The target was the calponin-homology domain of human plastin-3: LSPEELLLRWANFHLENSGWQKINNFSADIKDSKAYFHLLNQIAPKGQKEGEPRIDINMSGFNETDDLKRAESMLQQADKLGCRQFVTPADVVSGNPKLNLAFVANLFNKYP

The starting binder was this nanobody, numbered sequentially along its chain: EVQLVESGGGLVQPGGSLTLSCAASGFTVSGSNMAWYRQAPGKKRELVAGIYQGGTLDYMDSVKGRFTISRDNAKNSVYLQMNSLRAEDTAVYYCAAFGVSYSPYAYWGQGTLVTVSS

The predicted pose of the binder on its target:
Amino acid sequence: LSPEELLLRWANFHLENSGWQKINNFSADIKDSKAYFHLLNQIAPKGQKEGEPRIDINMSGFNETDDLKRAESMLQQADKLGCRQFVTPADVVSGNPKLNLAFVANLFNKYP
Amino acid sequence: EVQLVESGGGLVQPGGSLTLSCAASGFTVSGSNMAWYRQAPGKKRELVAGIYQGGTLDYMDSVKGRFTISRDNAKNSVYLQMNSLRAEDTAVYYCAAFGVSYSPYAYWGQGTLVTVSS
């Protein structure tokens, strides 16, 4: 499996469990940040294991109508996981394939 | 070795103030996500406030406007200023560090007790 194909399968596993729709890429399909909100919420530690912090993802930004503001809100949630790296809000909204792939790869490396 | 040492807890009357301190060693607080959690008897440990490496500040709703988290990188320390304290704020307060490695687990301090009572 290519790294991108592995990451898509991983992301879609979580998106399906959240009740969100599958994505086919980390470019056009993530530009509205909505899949990312669901992915972050799924992978965040729930505080159920000893030593594990409970990290709650605030989904309120999901409903923001401005794409850049929604991406900023999403990245603030990623920061809670130590994962605000590689992308700016503009990179998410533009669907920059290399930077969004790096962002998702980092999520996988920290929360596989 | 990573260590977090909390201090500043105590008995305070409602409406009073306390400052909690968390001295870190074995890593740099500026490169980590730092947070205060609290646990009241019979309750689950809950986030109070977080200061994250990308600049995000996070507060639970019930403490917004009353508590302020801050970081002093020169002292490698994190603080929680608690104002307008209420009985519901009574808990053991824990400093936590996470995002330091590829582990989903946090490093935790020993806790410092805050009691808000008349």
């Amino acid at each position: 499996l290519s790294p991108e194909e592995l990451l898509l399968r991983w992301a879609n596993f979580h998106l399906e469990n959240s009740g969100w729709q599958k994505i086919n890429n980390f470019s056009a399909d993530i530009k509205d940040s909505k899949a990312y909100f669901h992915l972050l919420n799924q992978i965040a530690p729930k505080g159920q294991k000893e030593g594990e912090p409970r990290i709650d993802i605030n989904m309120s930004g999901f409903n923001e109508t401005d794409d850049l503001k929604r991406a900023e809100s999403m990245l603030q949630q990623a920061d809670k996981l130590g994962c605000r790296q590689f992308v700016t809000p503009a990179d998410v909204v533009s669907g920059n394939p290399k930077l969004n792939l790096a962002f998702v790869a980092n999520l996988f490396n920290k929360y596989p | 070795e990573v260590q977090l040492v909390e201090s500043g807890g105590g008995l305070v009357q409602p409406g009073g103030s306390l400052t909690l301190s968390c001295a870190a060693s074995g890593f740099t607080v500026s490169g980590s996500n730092m947070a205060w959690y609290r646990q009241a008897p019979g309750k689950k440990r809950e986030l109070v406030a977080g200061i994250y490496q990308g600049g995000t500040l996070d507060y639970m709703d019930s403490v917004k406007g009353r508590f302020t988290i801050s970081r002093d990188n020169a002292k490698n320390s994190v603080y929680l200023q608690m104002n307008s304290l209420r009985a519901e704020d009574t808990a053991v307060y824990y400093c936590a560090a996470f995002g330091v490695s590829y582990s989903p687990y946090a490093y935790w301090g020993q806790g410092t007790l805050v009691t808000v009572s008349s």

None of these binders was made or assayed, and all structures and binding effects are predictions.

The first mutant was Asn33Ala + Gln53Arg + Gly99Asn. Asn33, in CDR1, had hydrogen-bonded to the backbone of target Asp79 and Lys80. Gln53, in CDR2, had grazed target Asp79 and Gln85, and Gly99, in CDR3, target Lys110. The predicted effect was strongly negative, so the starting design remained the current lead. The mutant could not be placed reliably, and no single substitution could be blamed.

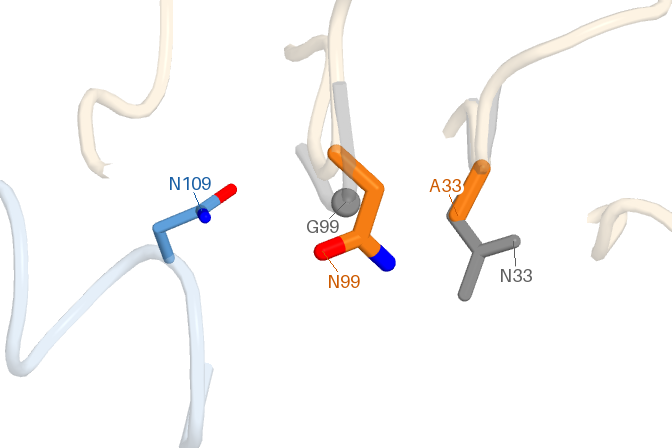
Asn33Ala and Gly99Asn near target Asn109, with the earlier binder overlaid on the new pose, old side chains gray, new ones orange and the target blue. Dashes in these pictures mark polar contacts in a single prediction; the discussion ignores those that don't recur across predictions.

Gln53Thr + Gly99Arg + Val100Gly revisited two of those positions and changed a CDR3 valine that had no lasting target contact. It came out slightly ahead in the prediction and became the current lead. Thr53 grazed target Asp79, Gly100 grazed target Lys110, and Arg99 found no steady partner. Binder Tyr102 gained packing against target Pro112, while binder Tyr105 lost it against target Lys49, suggesting a small adjustment of CDR3.

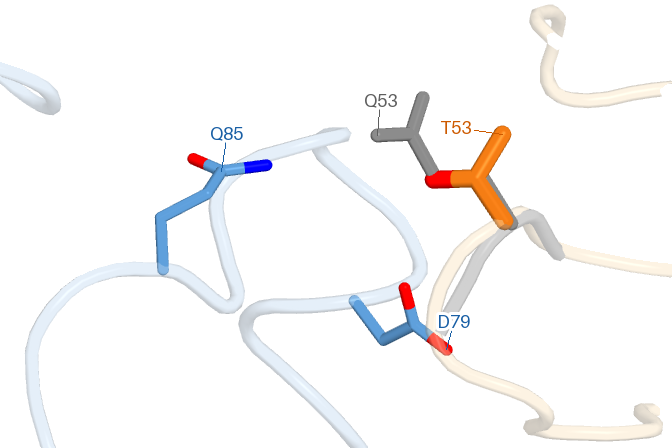
Gln53Thr beside target Asp79 and Gln85.

Ser101Asp altered a CDR3 residue that had brushed target Asn109 and Lys110. It was predicted to weaken binding greatly and was dropped. No dependable pose emerged. Those target residues ended a helix, where exposed backbone carbonyls may have made a negative charge unwelcome.

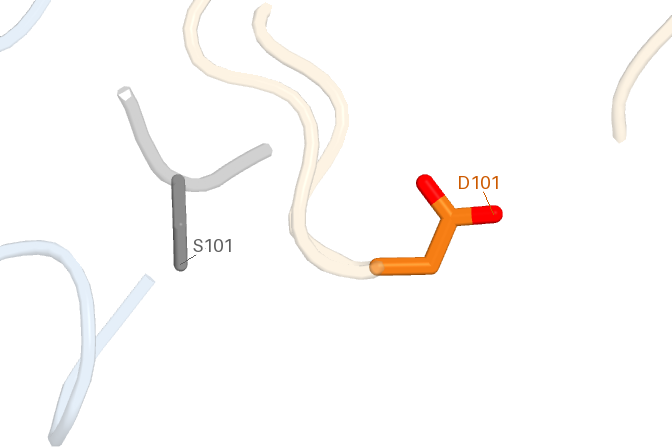
Ser101Asp, with the earlier binder overlaid and no target residue close enough to draw.

In Asn33Gly + Ser101Gly + Tyr105Ser, the same serine changed along with Asn33, which had bonded to target Asp79 and Lys80, and CDR3 Tyr105, which had lain against target Glu50, Gly51 and Glu52. The calculation favored this mutant, and all three substitutions were kept. Gly101 made a backbone-to-backbone hydrogen bond with target Lys110, and binder Thr56 gained packing against target Gln76. Gly33 lost its hold and Ser105 only skimmed the target, so neither old side chain appeared essential. Glycine's flexibility may have let CDR3 approach more closely, though its contribution was not isolated.

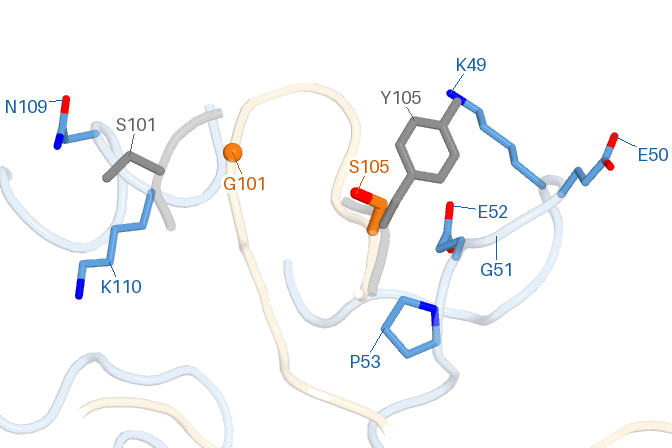
Tyr105Ser and Ser101Gly with target Lys49 through Pro53, Asn109 and Lys110.

Asp58Trp replaced a CDR2 residue that had packed against target Lys80 and formed a salt bridge with it. The mutant fell far behind in the prediction. It had no trustworthy placement, plausibly because a bulky neutral ring could not replace the charge pairing.

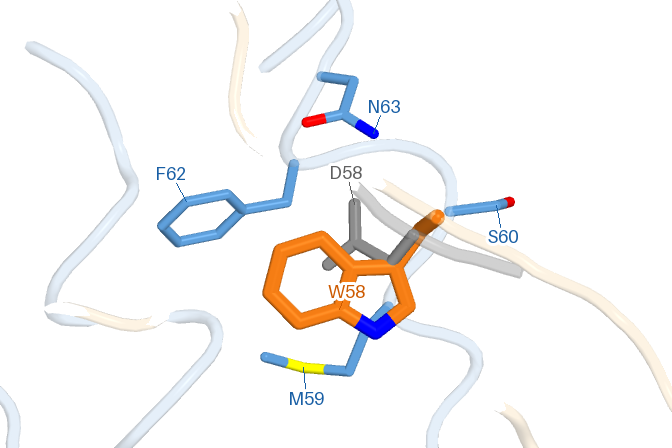
Asp58Trp, with the earlier binder overlaid, near target Met59, Ser60, Phe62 and Asn63.

Gly100Val + Tyr102Gly + Ala106Phe lay entirely in CDR3. Gly100 had brushed target Lys110 and Tyr111, Tyr102 had rested on target Pro112, and Ala106 had covered target Pro53 while bonding through its backbone to target Gly51. The combination was predicted to be very harmful. Its position on the target was uncertain, leaving no contacts to explain why.

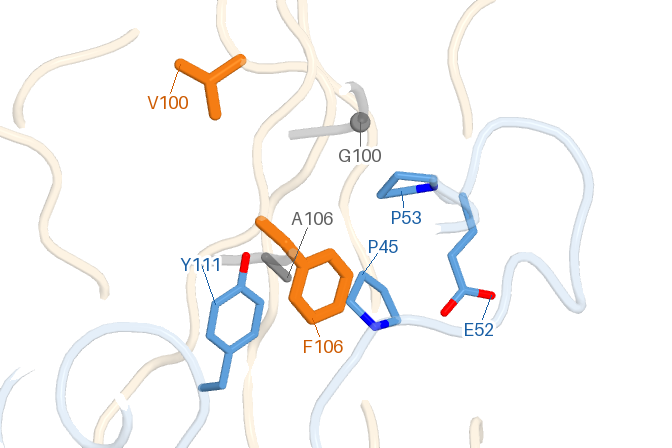
Ala106Phe and Gly100Val, with the earlier binder overlaid, near target Pro45, Glu52, Pro53 and Tyr111.

Ser32Tyr changed a CDR1 residue with no persistent target contact. It was predicted to strengthen binding and joined the current lead. The tyrosine made no steady contact either, but binder Phe98, in CDR3, now also packed against target Pro45, Leu81 and Tyr111. The benefit was probably indirect, with the new ring perhaps helping to seat Phe98 on this nonpolar patch.

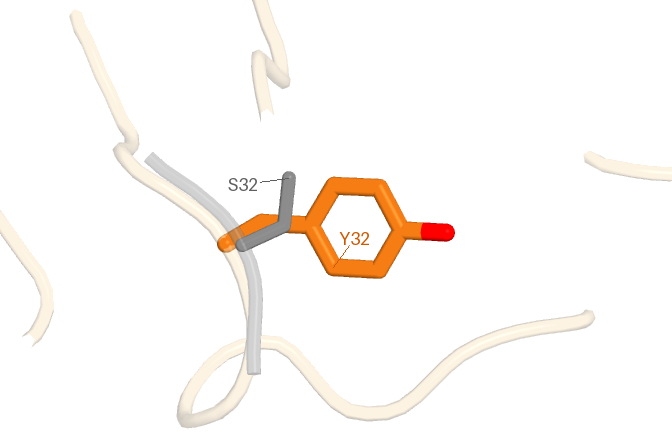
Ser32Tyr, with no target residue close enough to draw.

Next came Tyr102Gly + Ser105Tyr + Ala106Phe. In the current lead, Tyr102 had grazed target Asn109 and Lys110, Ser105 had skimmed target Gly51 through Pro53, and Ala106 had rested on target Pro53. The predicted effect was negative. Gly102 had no stable contact, Tyr105 met target Pro45 and hydrogen-bonded to target Glu52, and Phe106 covered target Gly51 through Pro53. Binder Phe98, however, lost target Pro45, Pro53 and Tyr111, so the new rings may have competed with it for the same surface.

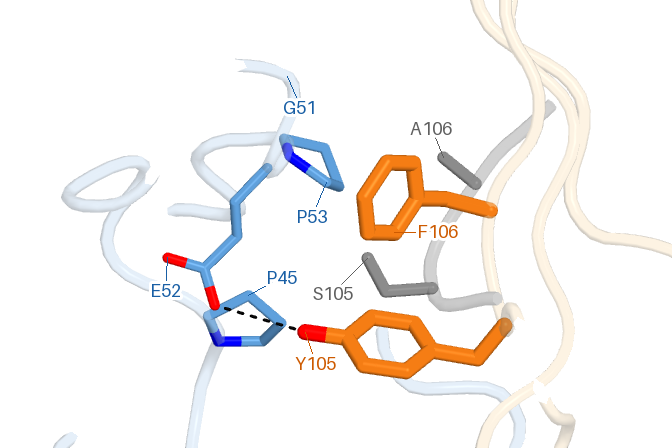
Ala106Phe and Ser105Tyr with target Pro45, Gly51, Glu52 and Pro53.

Tyr52Arg + Gly54His + Gly55Lys reworked CDR2, where Tyr52 had lain against target Asp79 and Lys80 and both glycine backbones had hydrogen-bonded to that aspartate. The calculation strongly disfavored it. No reliable complex was found. Although positive charges might seem to suit an aspartate, these substitutions may have distorted the turn that held it.

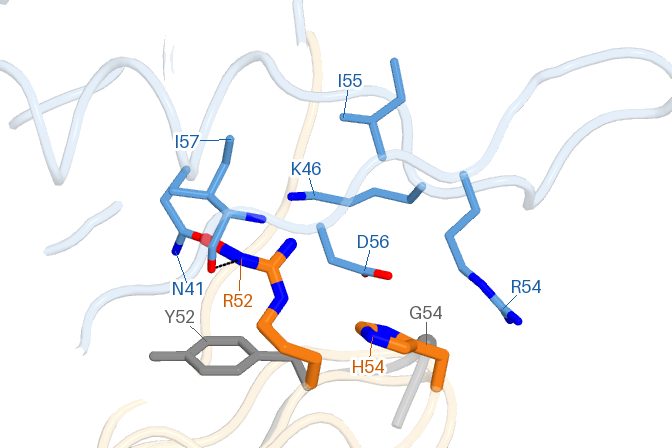
Tyr52Arg and Gly54His, with the earlier binder overlaid, near target Asn41, Lys46 and Arg54 through Ile57.

Tyr52Arg + Arg99Gln + Gly101Asp changed that tyrosine again, along with Arg99, by now lightly touching target Leu81, Gly82 and Lys110, and Gly101, which had grazed target Lys110 and Tyr111. Binding was predicted to weaken sharply. With no credible pose, the cause stayed open, though Arg52 and Asp101 had each appeared in another strongly disfavored mutant.

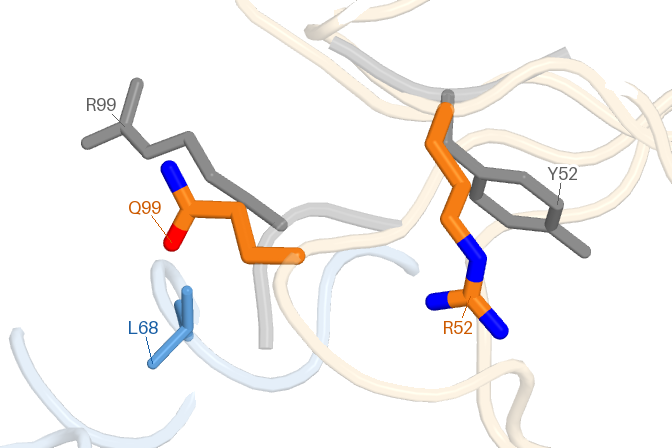
Arg99Gln and Tyr52Arg, with the earlier binder overlaid, near target Leu68.

In Thr53His + Gly54Lys + Tyr102Asn, the threonine had brushed target Asp79, the glycine had bonded to it, and the tyrosine had skimmed target Asn109 and Lys110. This mutant came out far behind in the prediction. His53 and Lys54 preserved the contacts with target Asp79, and Asn102 gained a backbone hydrogen bond to target Lys110. Yet binder Phe98 lost target Pro45, Leu81 and Tyr111, which probably outweighed the gains.

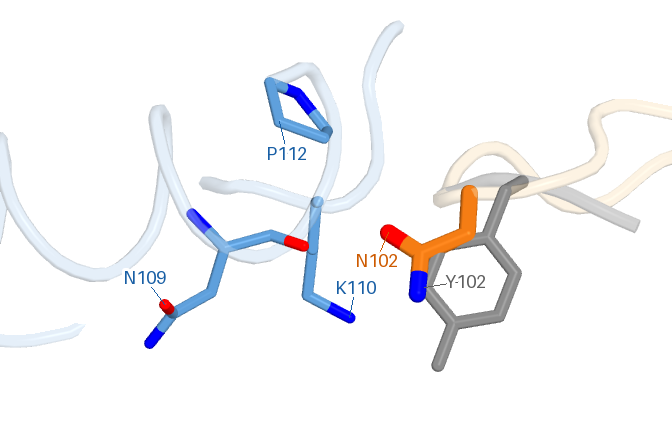
Tyr102Asn with target Asn109, Lys110 and Pro112.

Arg99Phe replaced the arginine that had lightly touched target Leu81, Gly82 and Lys110. It was predicted to be harmful. Phe99 found no steady partner, binder Asp58 lost its packing against target Lys80, and binder Phe98 left target Pro45 and Leu81. Arg99 may therefore have helped to position other residues.

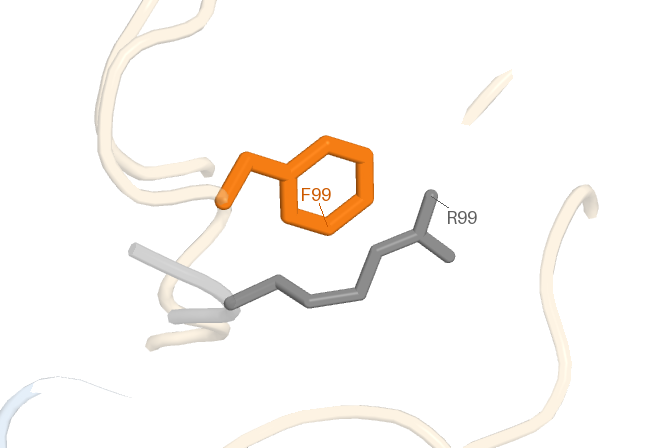
Arg99Phe, with no target residue within drawing distance.

Arg99Gly + Gly100Ile + Ala106Asp changed the same arginine, a glycine that had grazed target Leu81, Lys110 and Tyr111, and the alanine on target Pro53. The predicted effect was large and negative. The binder shifted, none of the new residues held a contact, and binder Thr56, Asp58 and Phe98 each lost some packing. A carboxylate was probably a poor match for the nonpolar proline, though the other substitutions could also have reshaped CDR3.

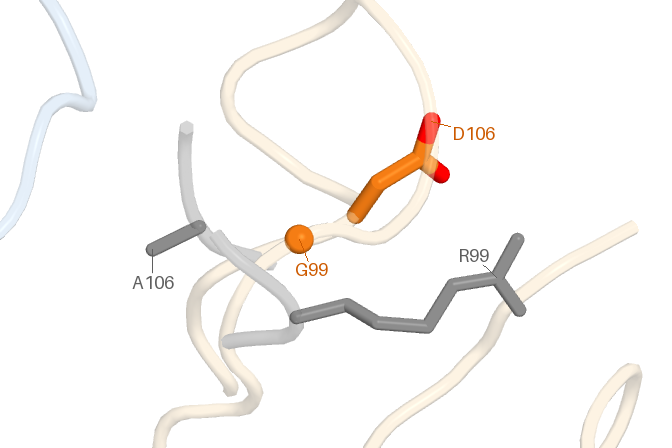
Ala106Asp and Arg99Gly, with the earlier binder overlaid and no target residue near enough to draw.

Gly54Lys was then tried alone, at a position whose backbone had bonded to target Asp79. The calculation disfavored it. The bond survived, Lys54 packed against target Asp79 and Arg84, and binder Thr53 gained a hydrogen bond to that aspartate. These contacts did not explain the loss, although strain in the turn or repulsion from the arginine was possible.

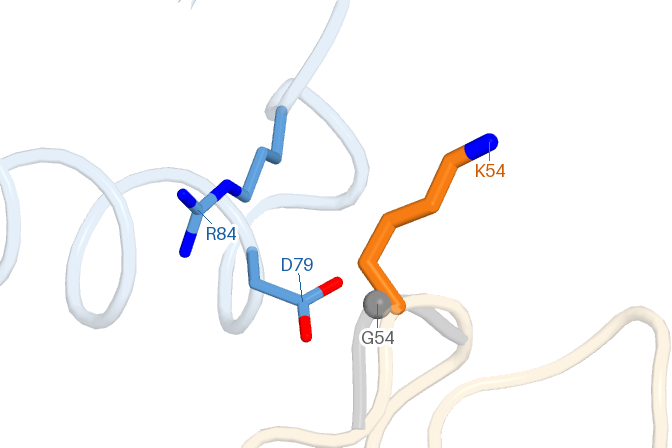
Gly54Lys beside target Asp79 and Arg84.

Phe98Val + Gly100Tyr + Ser105Leu replaced the ring that had spanned target Pro45, Pro53, Ile55, Leu81 and Tyr111, plus two residues with only glancing contacts. It came out behind in the prediction. Val98 reached only target Pro53, Leu105 met target Gly51, and Tyr100 lay along target Lys80 through Gly82, bonding to the lysine's backbone. Binder framework residues Tyr37 and Trp108 lost their hydrogen bonds to the target. The new contacts apparently could not make up for these losses.

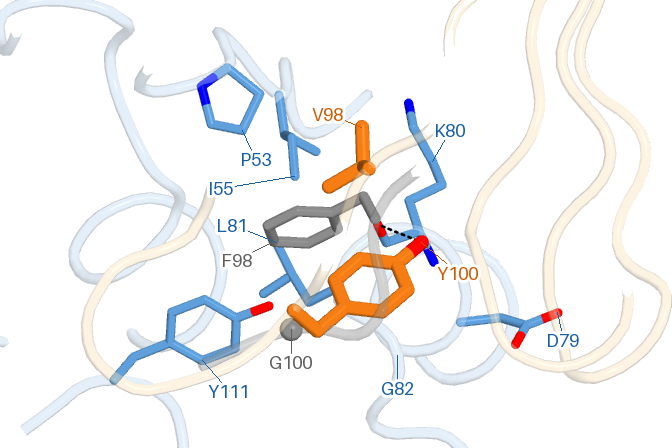
Phe98Val and Gly100Tyr with target Pro53, Ile55, Asp79 through Gly82 and Tyr111.

Arg99Gly + Ser105Tyr + Ala106Asp altered the arginine near target Lys110 and the two small residues facing target Gly51 through Pro53. It was predicted to be severely harmful. The binder moved, and Asp106 formed a salt bridge with target Lys110, which also bonded to the Gly99 backbone. Tyr105 had no lasting contact, and binder Phe98 lost target Pro45, Ile55 and Leu81. The new polar pairings seemed to come at the expense of nonpolar packing.

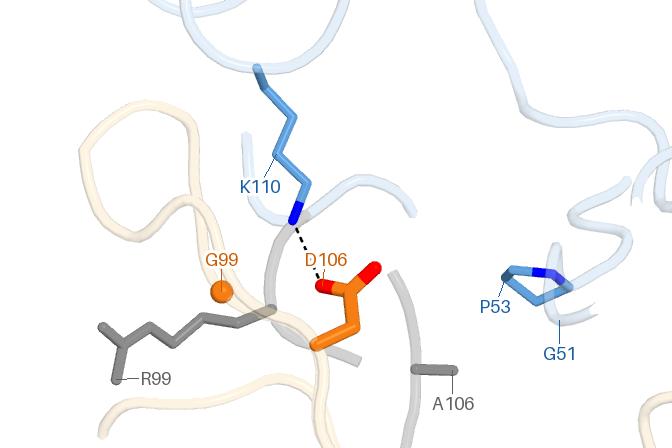
Arg99Gly and Ala106Asp with target Gly51, Pro53 and Lys110.

Thr53Asn + Asp58Trp + Phe98Trp changed a light contact with target Asp79, the salt bridge to target Lys80 and the ring on the nonpolar patch. The calculation heavily disfavored the set. No reliable pose resulted, but Asp58Trp alone had done the same, so little could be learned about its companions.

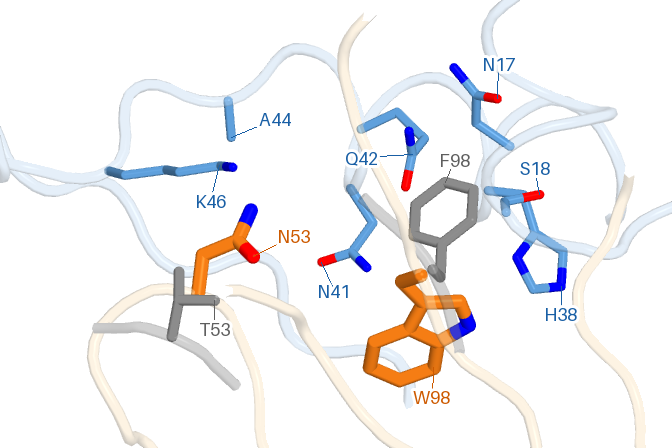
Phe98Trp and Thr53Asn, with the earlier binder overlaid, near target residues including His38, Asn41, Gln42 and Lys46.

Thr53Arg lengthened a side chain that had only brushed target Asp79. The substitution was predicted to weaken binding. Arg53 hydrogen-bonded to the backbone of target Gly82 but sat near the like charge of target Lys110, while binder Phe98 lost target Pro45, Pro53 and Leu81. Repulsion and lost packing may both have contributed.

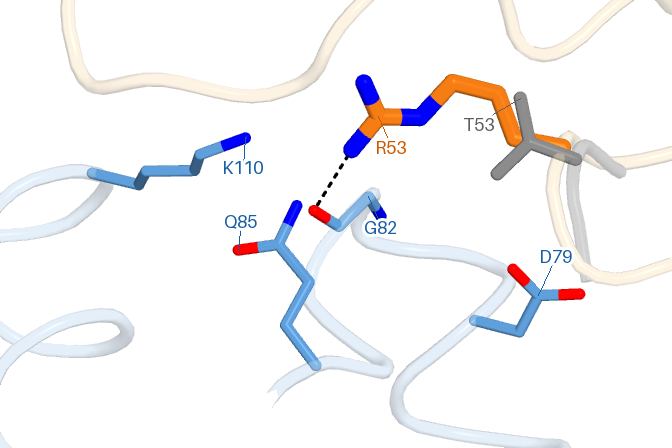
Thr53Arg with target Asp79, Gly82, Gln85 and Lys110.

The best design, far ahead of the start in the prediction and with a confidently modelled interface, carried Ser32Tyr + Asn33Gly + Gln53Thr + Gly99Arg + Val100Gly + Ser101Gly + Tyr105Ser: EVQLVESGGGLVQPGGSLTLSCAASGFTVSGYGMAWYRQAPGKKRELVAGIYTGGTLDYMDSVKGRFTISRDNAKNSVYLQMNSLRAEDTAVYYCAAFRGGYSPSAYWGQGTLVTVSS

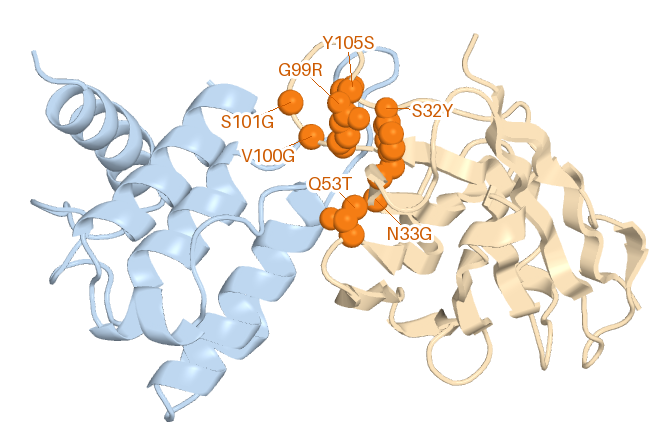
The whole final complex, with the target pale blue, the binder pale orange and side chains that differ from the start as orange spheres.

The predictions favored a binder that held two neighboring parts of this target. At the charged helical site, binder Gly54, Gly55 and Thr56 hydrogen-bonded to target Asp79, aromatic Tyr52 covered target Asp79 and Lys80, and acidic Asp58 paired with that lysine. At the nonpolar site, binder Phe98 spanned target Pro45, Pro53, Ile55, Leu81 and Tyr111, while small Ala106 and framework Trp108 rested on target Pro53. Binder Tyr37 and Trp108 also hydrogen-bonded to the target backbone at Arg54 and Gly51, respectively.

Around these anchors, the calculation preferred binder Tyr32, Thr53 and Arg99, with small residues at 33, 100, 101 and 105, although those four arrived only in combinations. It disfavored tryptophan at binder position 58, aspartate at 101, arginine at 53, lysine at 54 and phenylalanine at 99, as well as combinations that put arginine at 52 or a bulky or acidic residue at 106. New hydrogen bonds and salt bridges brought no net predicted benefit when Phe98 lost part of its packing.